An exposed strand edge and a patch of aromatic side chains ask for different chemistry. The first offers backbone groups that need hydrogen-bond partners, while the second offers oily surface that needs a close-fitting cover. This site, on a lytic transglycosylase domain-containing protein from Bilophila, has both, with charged residues around the rim, and a 63-residue minibinder has to meet them all at once. Every structure and binding effect described here is inferred by computation, not observed in an experiment.

The target sequence: MNIDEILKNYNEAIALEASQTGLPERLIAAVIQVESAGNTHAIRFEPSFYTMVQREGFQTPAGVSKLTEFNARCFSWGLMQIMGQVARERGCTEPYLSALCEPATGIYWGCRQLAKCRDRFLKTYGWAAVTAAYNGGFGAVKKDGSFTNAHYPKAVLAALGGSWPD

The starting binder: MSDDYITVILPLGDDPATVPEENDAPISLPRDMSPERREALVETAMEGFRQRGKKPTLRRVEE

This is the structural model for those sequences.
């Protein structure tokens, strides 16, 4: 699914969260294209965050086992592949993090994380750094402006047709 | 890194109110994970989809 098809299929949620966050609609769609190719039920286990989630600890929603919540925090969920731990840090209170596979919910929390990356990096390092931070965390953007995950911003730029938004 | 992952397809059940392409959940998991841990992660995903009203199975639905 290309970004034009993604904008067609998920336009209401994308337009709403673009309006609420100030993010460009096409950027949101390009991140969705790179992260899930528009498959709202895509999930991915993120083993590199396993130790951090355990060390930081977490509250378990009522009726959800500790193991279920722990594992779910270590998944990236849905259209924007928002990590469960990240969604919780931003204020997601859904009892089951699989709710992030619902298009409206996933785009809501994914855009909050993307907007946080924008607020941190856009002014100094540009949109490429914003997308690198979305995928790899703030530490992916080095002080010299290089990225530990340089293939990710390149993929987003390609999905946009070769130009970052204004 | 993509060589380090496999994809497990989790069919979510047939729902006449949904489009066919949304009937599957692709789950990306590390290739070199123990079978027991992989099963636990798949079960976490299945539990989560059941709570969203889906009917996941362990295997892709064959045509």
């Amino acid at each position: 699914m290309n970004i034009d098809e993604i904008l067609k299929n998920y336009n209401e949620a994308i337009a709403l969260e673009a309006s609420q966050t100030g993010l460009p609609e096409r950027l949101i769609a390009a991140v969705i294209q790179v992260e899930s190719a528009g498959n709202t039920h895509a999930i991915r286990f993120e083993p590199s965050f396993y130790t951090m989630v355990q060390r930081e600890g977490f509250q378990t929603p009522a009726g959800v086992s500790k193991l279920t919540e722990f594992n779910a925090r270590c998944f990236s969920w849905g259209l924007m592949q928002i990590m469960g731990q990240v969604a919780r840090e931003r204020g997601c209170t859904e009892p089951y993090l699989s709710a992030l596979c619902e298009p409206a919910t996933g785009i809501y929390w994914g855009c909050r994380q993307l907007a946080k990356c924008r607020d941190r990096f856009l002014k100094t390092y540009g949109w490429a750094a914003v997308t690198a931070a979305y995928n790899g965390g703030f530490g992916a953007v080095k002080k010299d402006g290089s990225f530990t995950n340089a293939h990710y911003p390149k993929a987003v730029l390609a999905a946009l047709g070769g130009s970052w938004p204004d | 890194m993509s060589d380090d992952y496999i994809t497990v397809i989790l069919p979510l059940g047939d729902d006449p109110a949904t489009v066919p392409e949304e009937n599957d959940a692709p789950i990306s998991l590390p290739r070199d994970m123990s079978p027991e841990r992989r099963e636990a992660l798949v079960e976490t995903a299945m539990e989560g989809f059941r709570q969203r009203g889906k009917k996941p199975t362990l295997r892709r639905v064959e045509e």

In the starting model, the binder's second strand pairs with the target backbone at I43 and F45. The binder's helix lies across target F45, N71 and F75 and reaches toward S98 and E102. Each round mutates the best design so far, called the reference, and is judged against it.

Round 1 combines A25F, F49Y and R52Q, and predicted binding is sharply reduced. In the reference, binder A25 on the second strand rests against target H41. On the helix, binder F49 touches target H41 and C101, and binder R52 forms a salt bridge with target E102. The variant has no reliable pose, so its contacts cannot be read. Added bulk, a new hydroxyl or the lost charge could each be responsible.

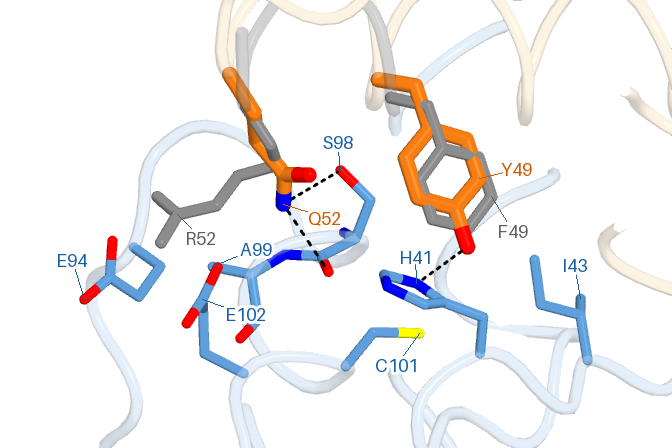
F49Y and R52Q near target H41, S98, C101 and E102, with old side chains in gray, new ones in orange and target residues in blue. Here and below, any dashes link polar atoms that lie close in one sampled model; the discussion ignores those that don't recur across predictions.

Round 2 brings D24R and A45V, and the variant outperforms the reference in silico. Binder position 24, on the second strand, only grazes target N39 and H41 with either side chain. On the helix, alanine 45 hardly reaches target I43, whereas valine packs against I43, F75 and W77. Binder K54 also gains a salt bridge to target E102. Filling a hydrophobic hollow is a plausible explanation, though the mutations are not tested separately. Both carry forward.

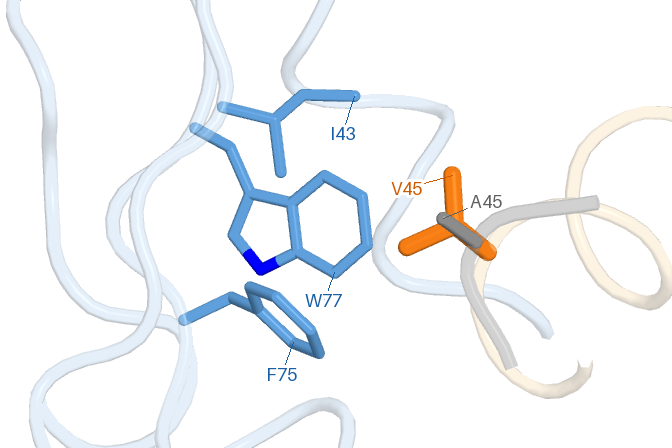
A45V with target I43, F75 and W77.

In round 3, L12A alone makes the design much less likely to bind, by the model. Binder L12 extends from the first strand onto target H41, and alanine keeps no stable contact. Farther away, binder Y5 loses its hydrogen bond to the backbone of target F45. The leucine probably both covers the histidine and helps seat the binder's sheet.

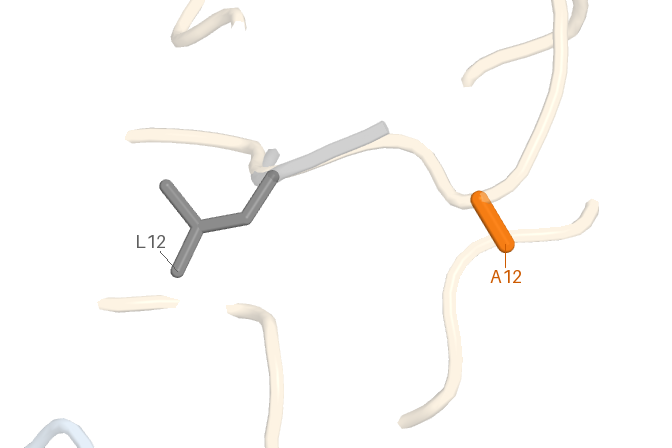
L12A, with the old binder laid onto the new pose and no target residue close enough to be drawn.

Round 4 pairs S28L with E47R and underperforms by a wide margin in silico. Leucine at binder position 28 preserves the strand pairing with target I43 and F45 and the contact with R44. On the helix, arginine 47 keeps the glutamate's hydrogen bond to target T68 but no longer packs against T68 or Y96. Binder E22 also loses its backbone hydrogen bond to target H41. These modest changes do not fully explain so large a drop.

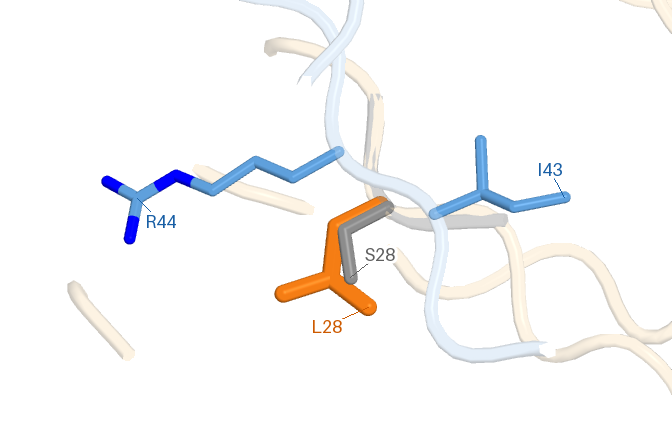
S28L beside target I43 and R44.

With L12I, L29F and K54H in round 5, predicted binding is reduced. Isoleucine at binder position 12 still touches target H41, and phenylalanine at 29, on the second strand, adds target F45 to the leucine's contact with F75. Histidine at loop position 54, shorter than lysine and mostly neutral, gives up the salt bridge to target E102. That loss may outweigh the extra aromatic contact, but binder Y5, P30 and T44 shed interactions too.

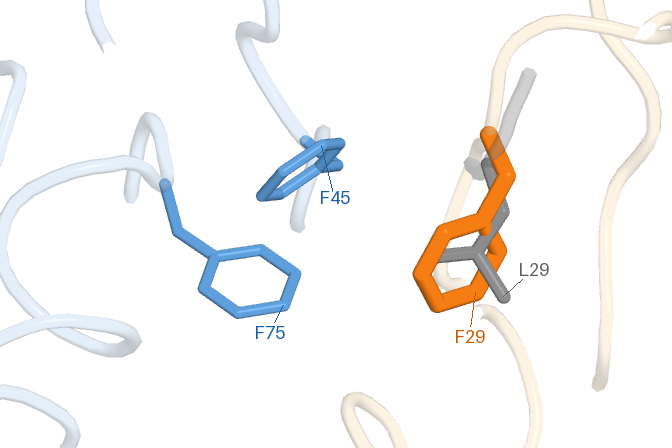
L29F with target F45 and F75.

Round 6 changes two helix residues, F49I and R52L, and the model rates the result far less likely to bind. Binder F49 spans target H41, I43, S98 and C101, while isoleucine merely brushes I43 and S98. Leucine 52 stays against target S98 and E102 but cannot reproduce the arginine's hydrogen bond to the S98 backbone or its salt bridge to E102. Either loss could matter.

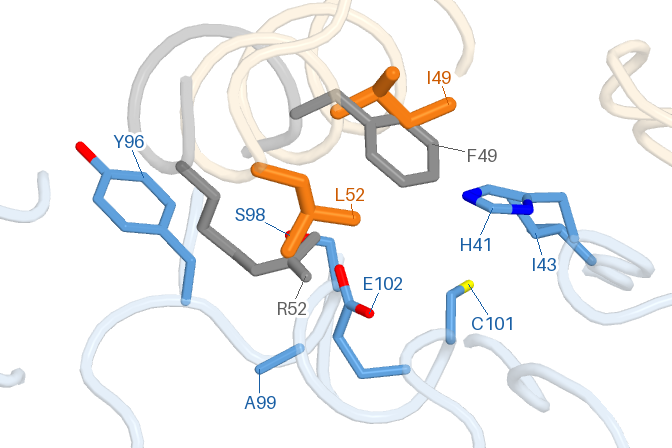
R52L and F49I among target H41, I43, S98, C101 and E102.

Round 7 tries A40G with F49I, and predicted binding falls steeply. Binder position 40, in the helix, scarcely meets target N71 before or after. Isoleucine 49 again fails to cover the ring's footprint, and the salt bridge from binder K54 to target E102 disappears. With R52 retained this time, suspicion falls on the missing ring, although glycine may also weaken the helix.

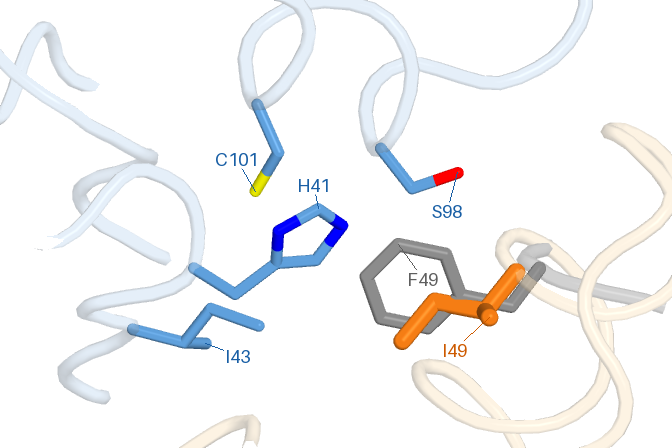
F49I facing target H41, I43, S98 and C101.

The mutations in round 8 are Y5D and F49L, which together underperform badly in silico. Binder Y5, on the first strand, lies against target R44 and hydrogen-bonds to the F45 backbone. Aspartate holds neither contact, even though its charge complements the arginine. Leucine 49 only skims target H41 and S98, suggesting that a branched aliphatic group is a poor substitute for a flat ring here.

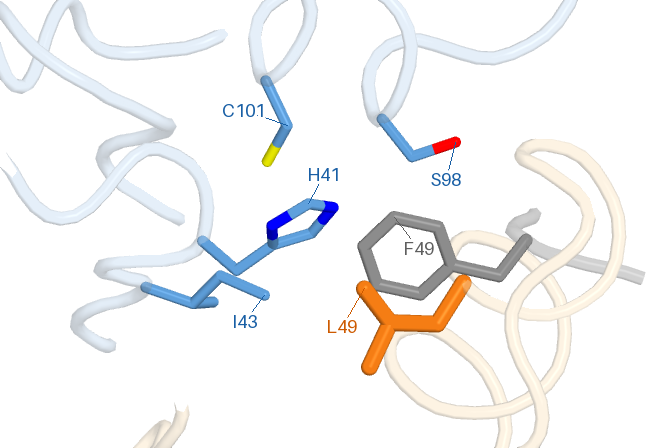
F49L facing target H41, I43, S98 and C101.

Round 9 makes the single mutation T44V, and predicted binding is improved. Threonine at this binder helix position touches target T68, N71 and A72 and hydrogen-bonds to N71. Valine, nearly the same shape with a methyl in place of the hydroxyl, keeps only the packing on N71 and A72. No new contact accounts for the gain. One possibility is that the hydrogen bond does not repay the cost of stripping water from the hydroxyl. V44 joins the reference.

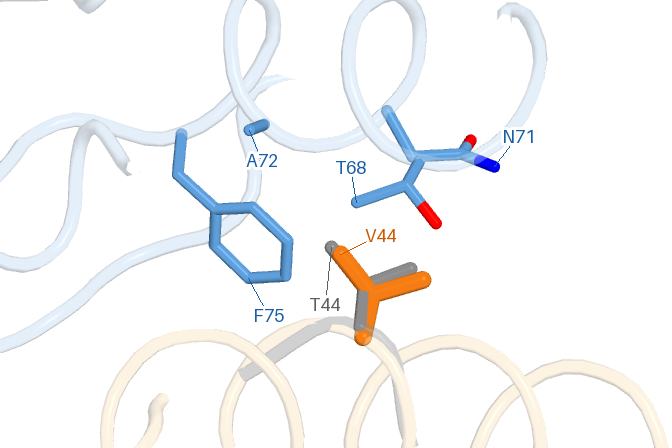
T44V with target T68, N71, A72 and F75.

After M33S and Q51K in round 10, predicted binding is essentially unchanged. Serine in the binder loop gives up the methionine's contact with target F45, while lysine 51 on the helix leans on target Y96 as glutamine does. Both positions appear tolerant, unless opposing effects cancel. The reference stays as it is.

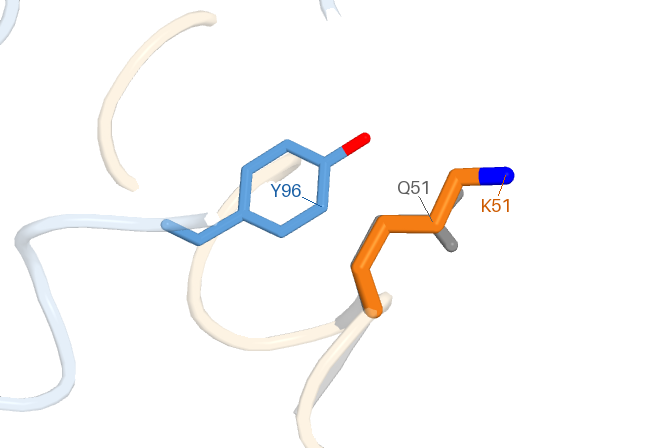
Q51K next to target Y96.

Round 11 introduces N23R, S28N and L41W, leaving the design much less likely to bind, by the model. Binder loop position 23 remains at the fringe of target H41. Asparagine 28 keeps the strand pairing and adds a hydrogen bond to the target I43 backbone. On the helix, tryptophan 41 retains the leucine's contacts with target F45, N71 and F75 and reaches Y50 as well. The contacts give no clear reason for the decline, though crowding by the large ring is conceivable.

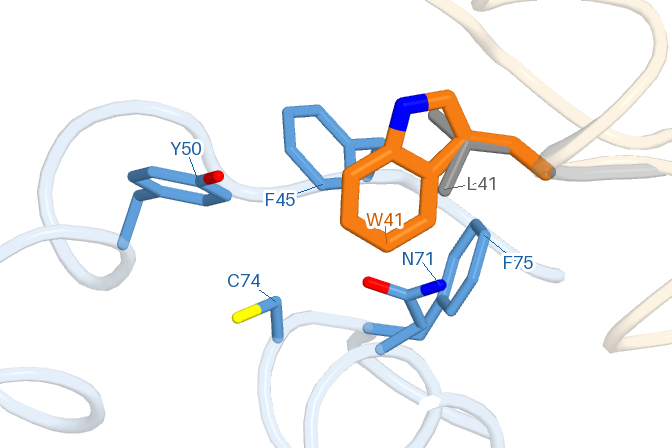
L41W among target F45, Y50, N71 and F75.

In round 12, S2D and G48L together outperform the reference in silico. Near the binder's N-terminus, a serine with no lasting target contact becomes an aspartate that forms a salt bridge with target R44. On the helix, leucine 48 keeps the glycine's backbone hydrogen bond to target S98 and adds packing on T68, A72, W77 and Y96. In exchange, binder V44 loses target A72 and binder V45 loses W77. Either mutation could supply the gain, and both are carried forward.

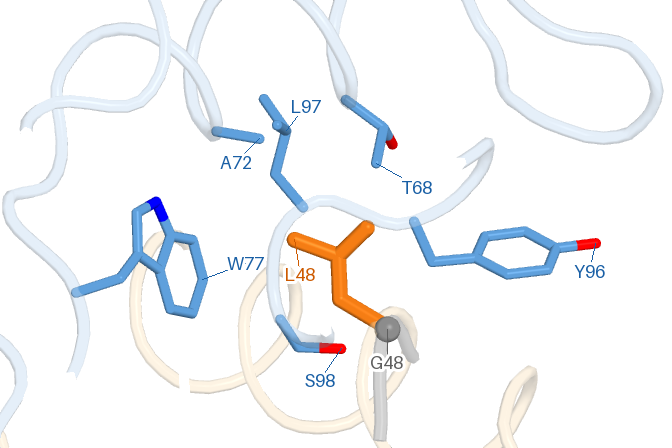
G48L surrounded by target T68, A72, W77, Y96 and S98.

Round 13 tests E21K with I27P, and predicted binding is greatly reduced. In the reference, binder E21 sits in a loop just within reach of target N39, and binder I27 packs on target I43. The model cannot place the variant with confidence. Proline is the likelier cause, since it lacks a backbone NH and would distort the strand that pairs with the target, but the charge reversal cannot be excluded.

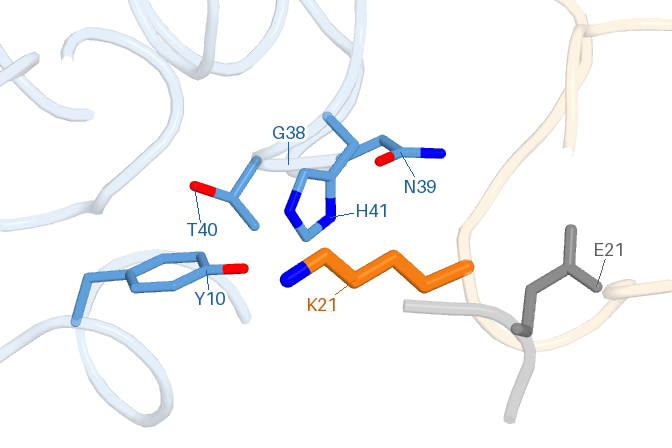
E21K near target N39, T40 and H41, with the variant laid onto the earlier design's pose.

Y5K and F49L make up round 14, and the variant strongly underperforms in silico. Lysine at binder position 5 trades the tyrosine's packing and hydrogen bond for a positive charge close to target R44, a likely repulsion. Leucine 49 once more makes only glancing contact with target H41 and S98, and nearby binder R52 loses a hydrogen bond to S98. Neither charge has worked at position 5, though both come paired with F49L.

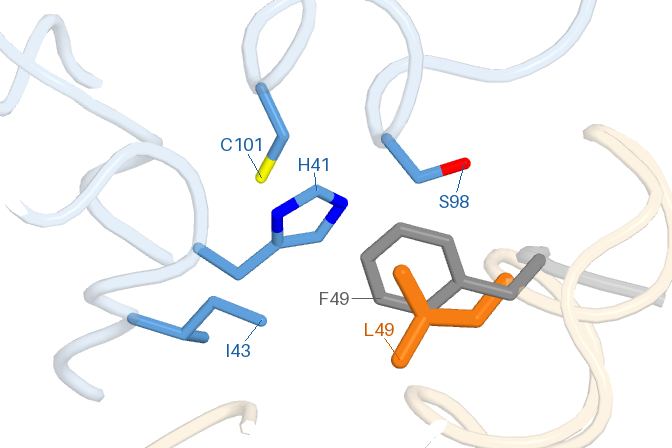
F49L with target H41, I43, S98 and C101.

Round 15 applies I27L and L41F, and the model finds binding far less likely. Leucine at binder position 27 still meets target I43. Phenylalanine 41 keeps target F45 and F75 and gains Y50 but loses N71, while binder V44 and V45 come away from target N71 and I43, respectively. As with tryptophan, a ring at 41 may prop the helix out of position. Losing a strand-favoring isoleucine could also contribute.

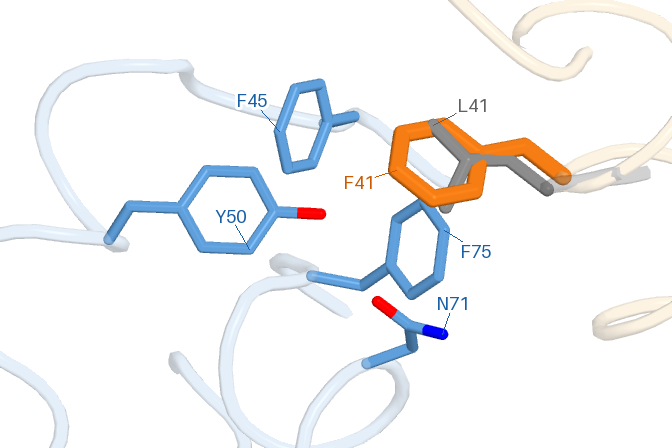
L41F among target F45, Y50, N71 and F75.

Round 16 combines P11A, L48G and R59I, and predicted binding is improved. Binder positions 11 and 59, on the first and third strands, have no steady contact with the target in either form, so any effect may come through the binder's own fold. Restoring glycine 48 removes the leucine's packing but preserves the backbone hydrogen bond to target S98. Binder V44 and V45 regain target A72 and W77, and binder L29 picks up target F45. The helix may settle more closely, but because position 48 never changes alone, glycine and leucine cannot be ranked. All three mutations enter the reference.

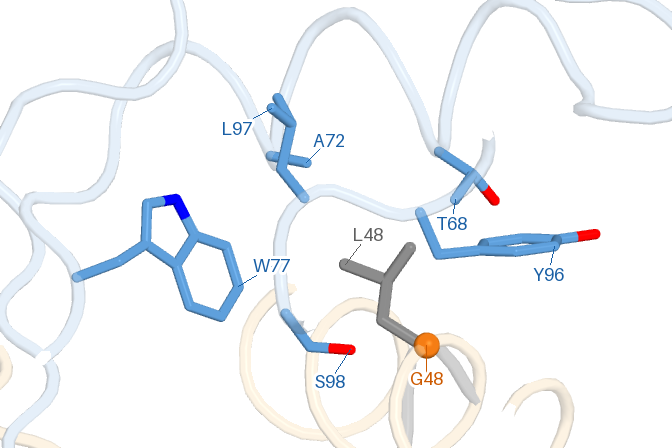
L48G with target T68, A72, W77, Y96 and S98.

Round 17 tries M1F and Q51M, and predicted binding stays about level. The binder's first residue has no stable target contact either way, and methionine 51 rests on target Y96 much as glutamine and lysine do. That spot seems to accept a range of long, flexible side chains. Neither mutation is kept.

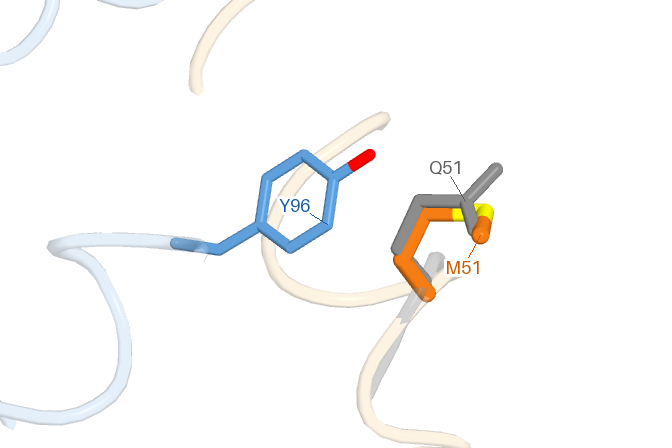
Q51M next to target Y96.

The best design overall is the one from round 16, carrying S2D, P11A, D24R, T44V, A45V and R59I relative to the start. It far outperforms the starting binder in silico, and its interface is predicted with confidence.

Its sequence: MDDDYITVILALGDDPATVPEENRAPISLPRDMSPERREALVEVVMEGFRQRGKKPTLIRVEE

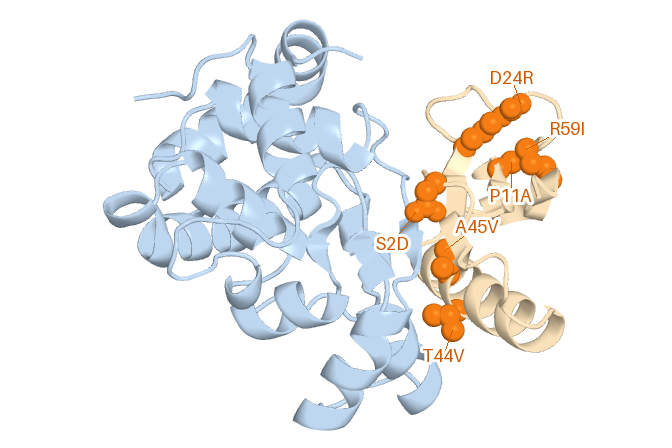
The whole final complex, with the target in pale blue, the binder in pale orange and side chains that differ from the start as orange spheres.

For this target, the predictions favor an unbroken binder strand at positions 26 to 28, paired with the backbone of target I43 and F45, beside a helix bearing moderately sized hydrophobic side chains. That means binder L41 against target F45 and F75, V44 against N71 and A72, and V45 against I43, F75 and W77. Target H41 is best covered by binder L12 and the ring of F49. At the rim, the favored designs place binder D2 and Y5 by target R44, and binder R52 and K54 by target E102. Binder positions 1, 33 and 51 look more forgiving.

The predictions argue against shrinking binder L12 to alanine, replacing F49, putting a ring at 41 or a proline at 27, charging position 5, enlarging S28, or removing the positive charges that face target E102. Only L12A and T44V are tested alone, so the other preferences rest on mutations made in combination.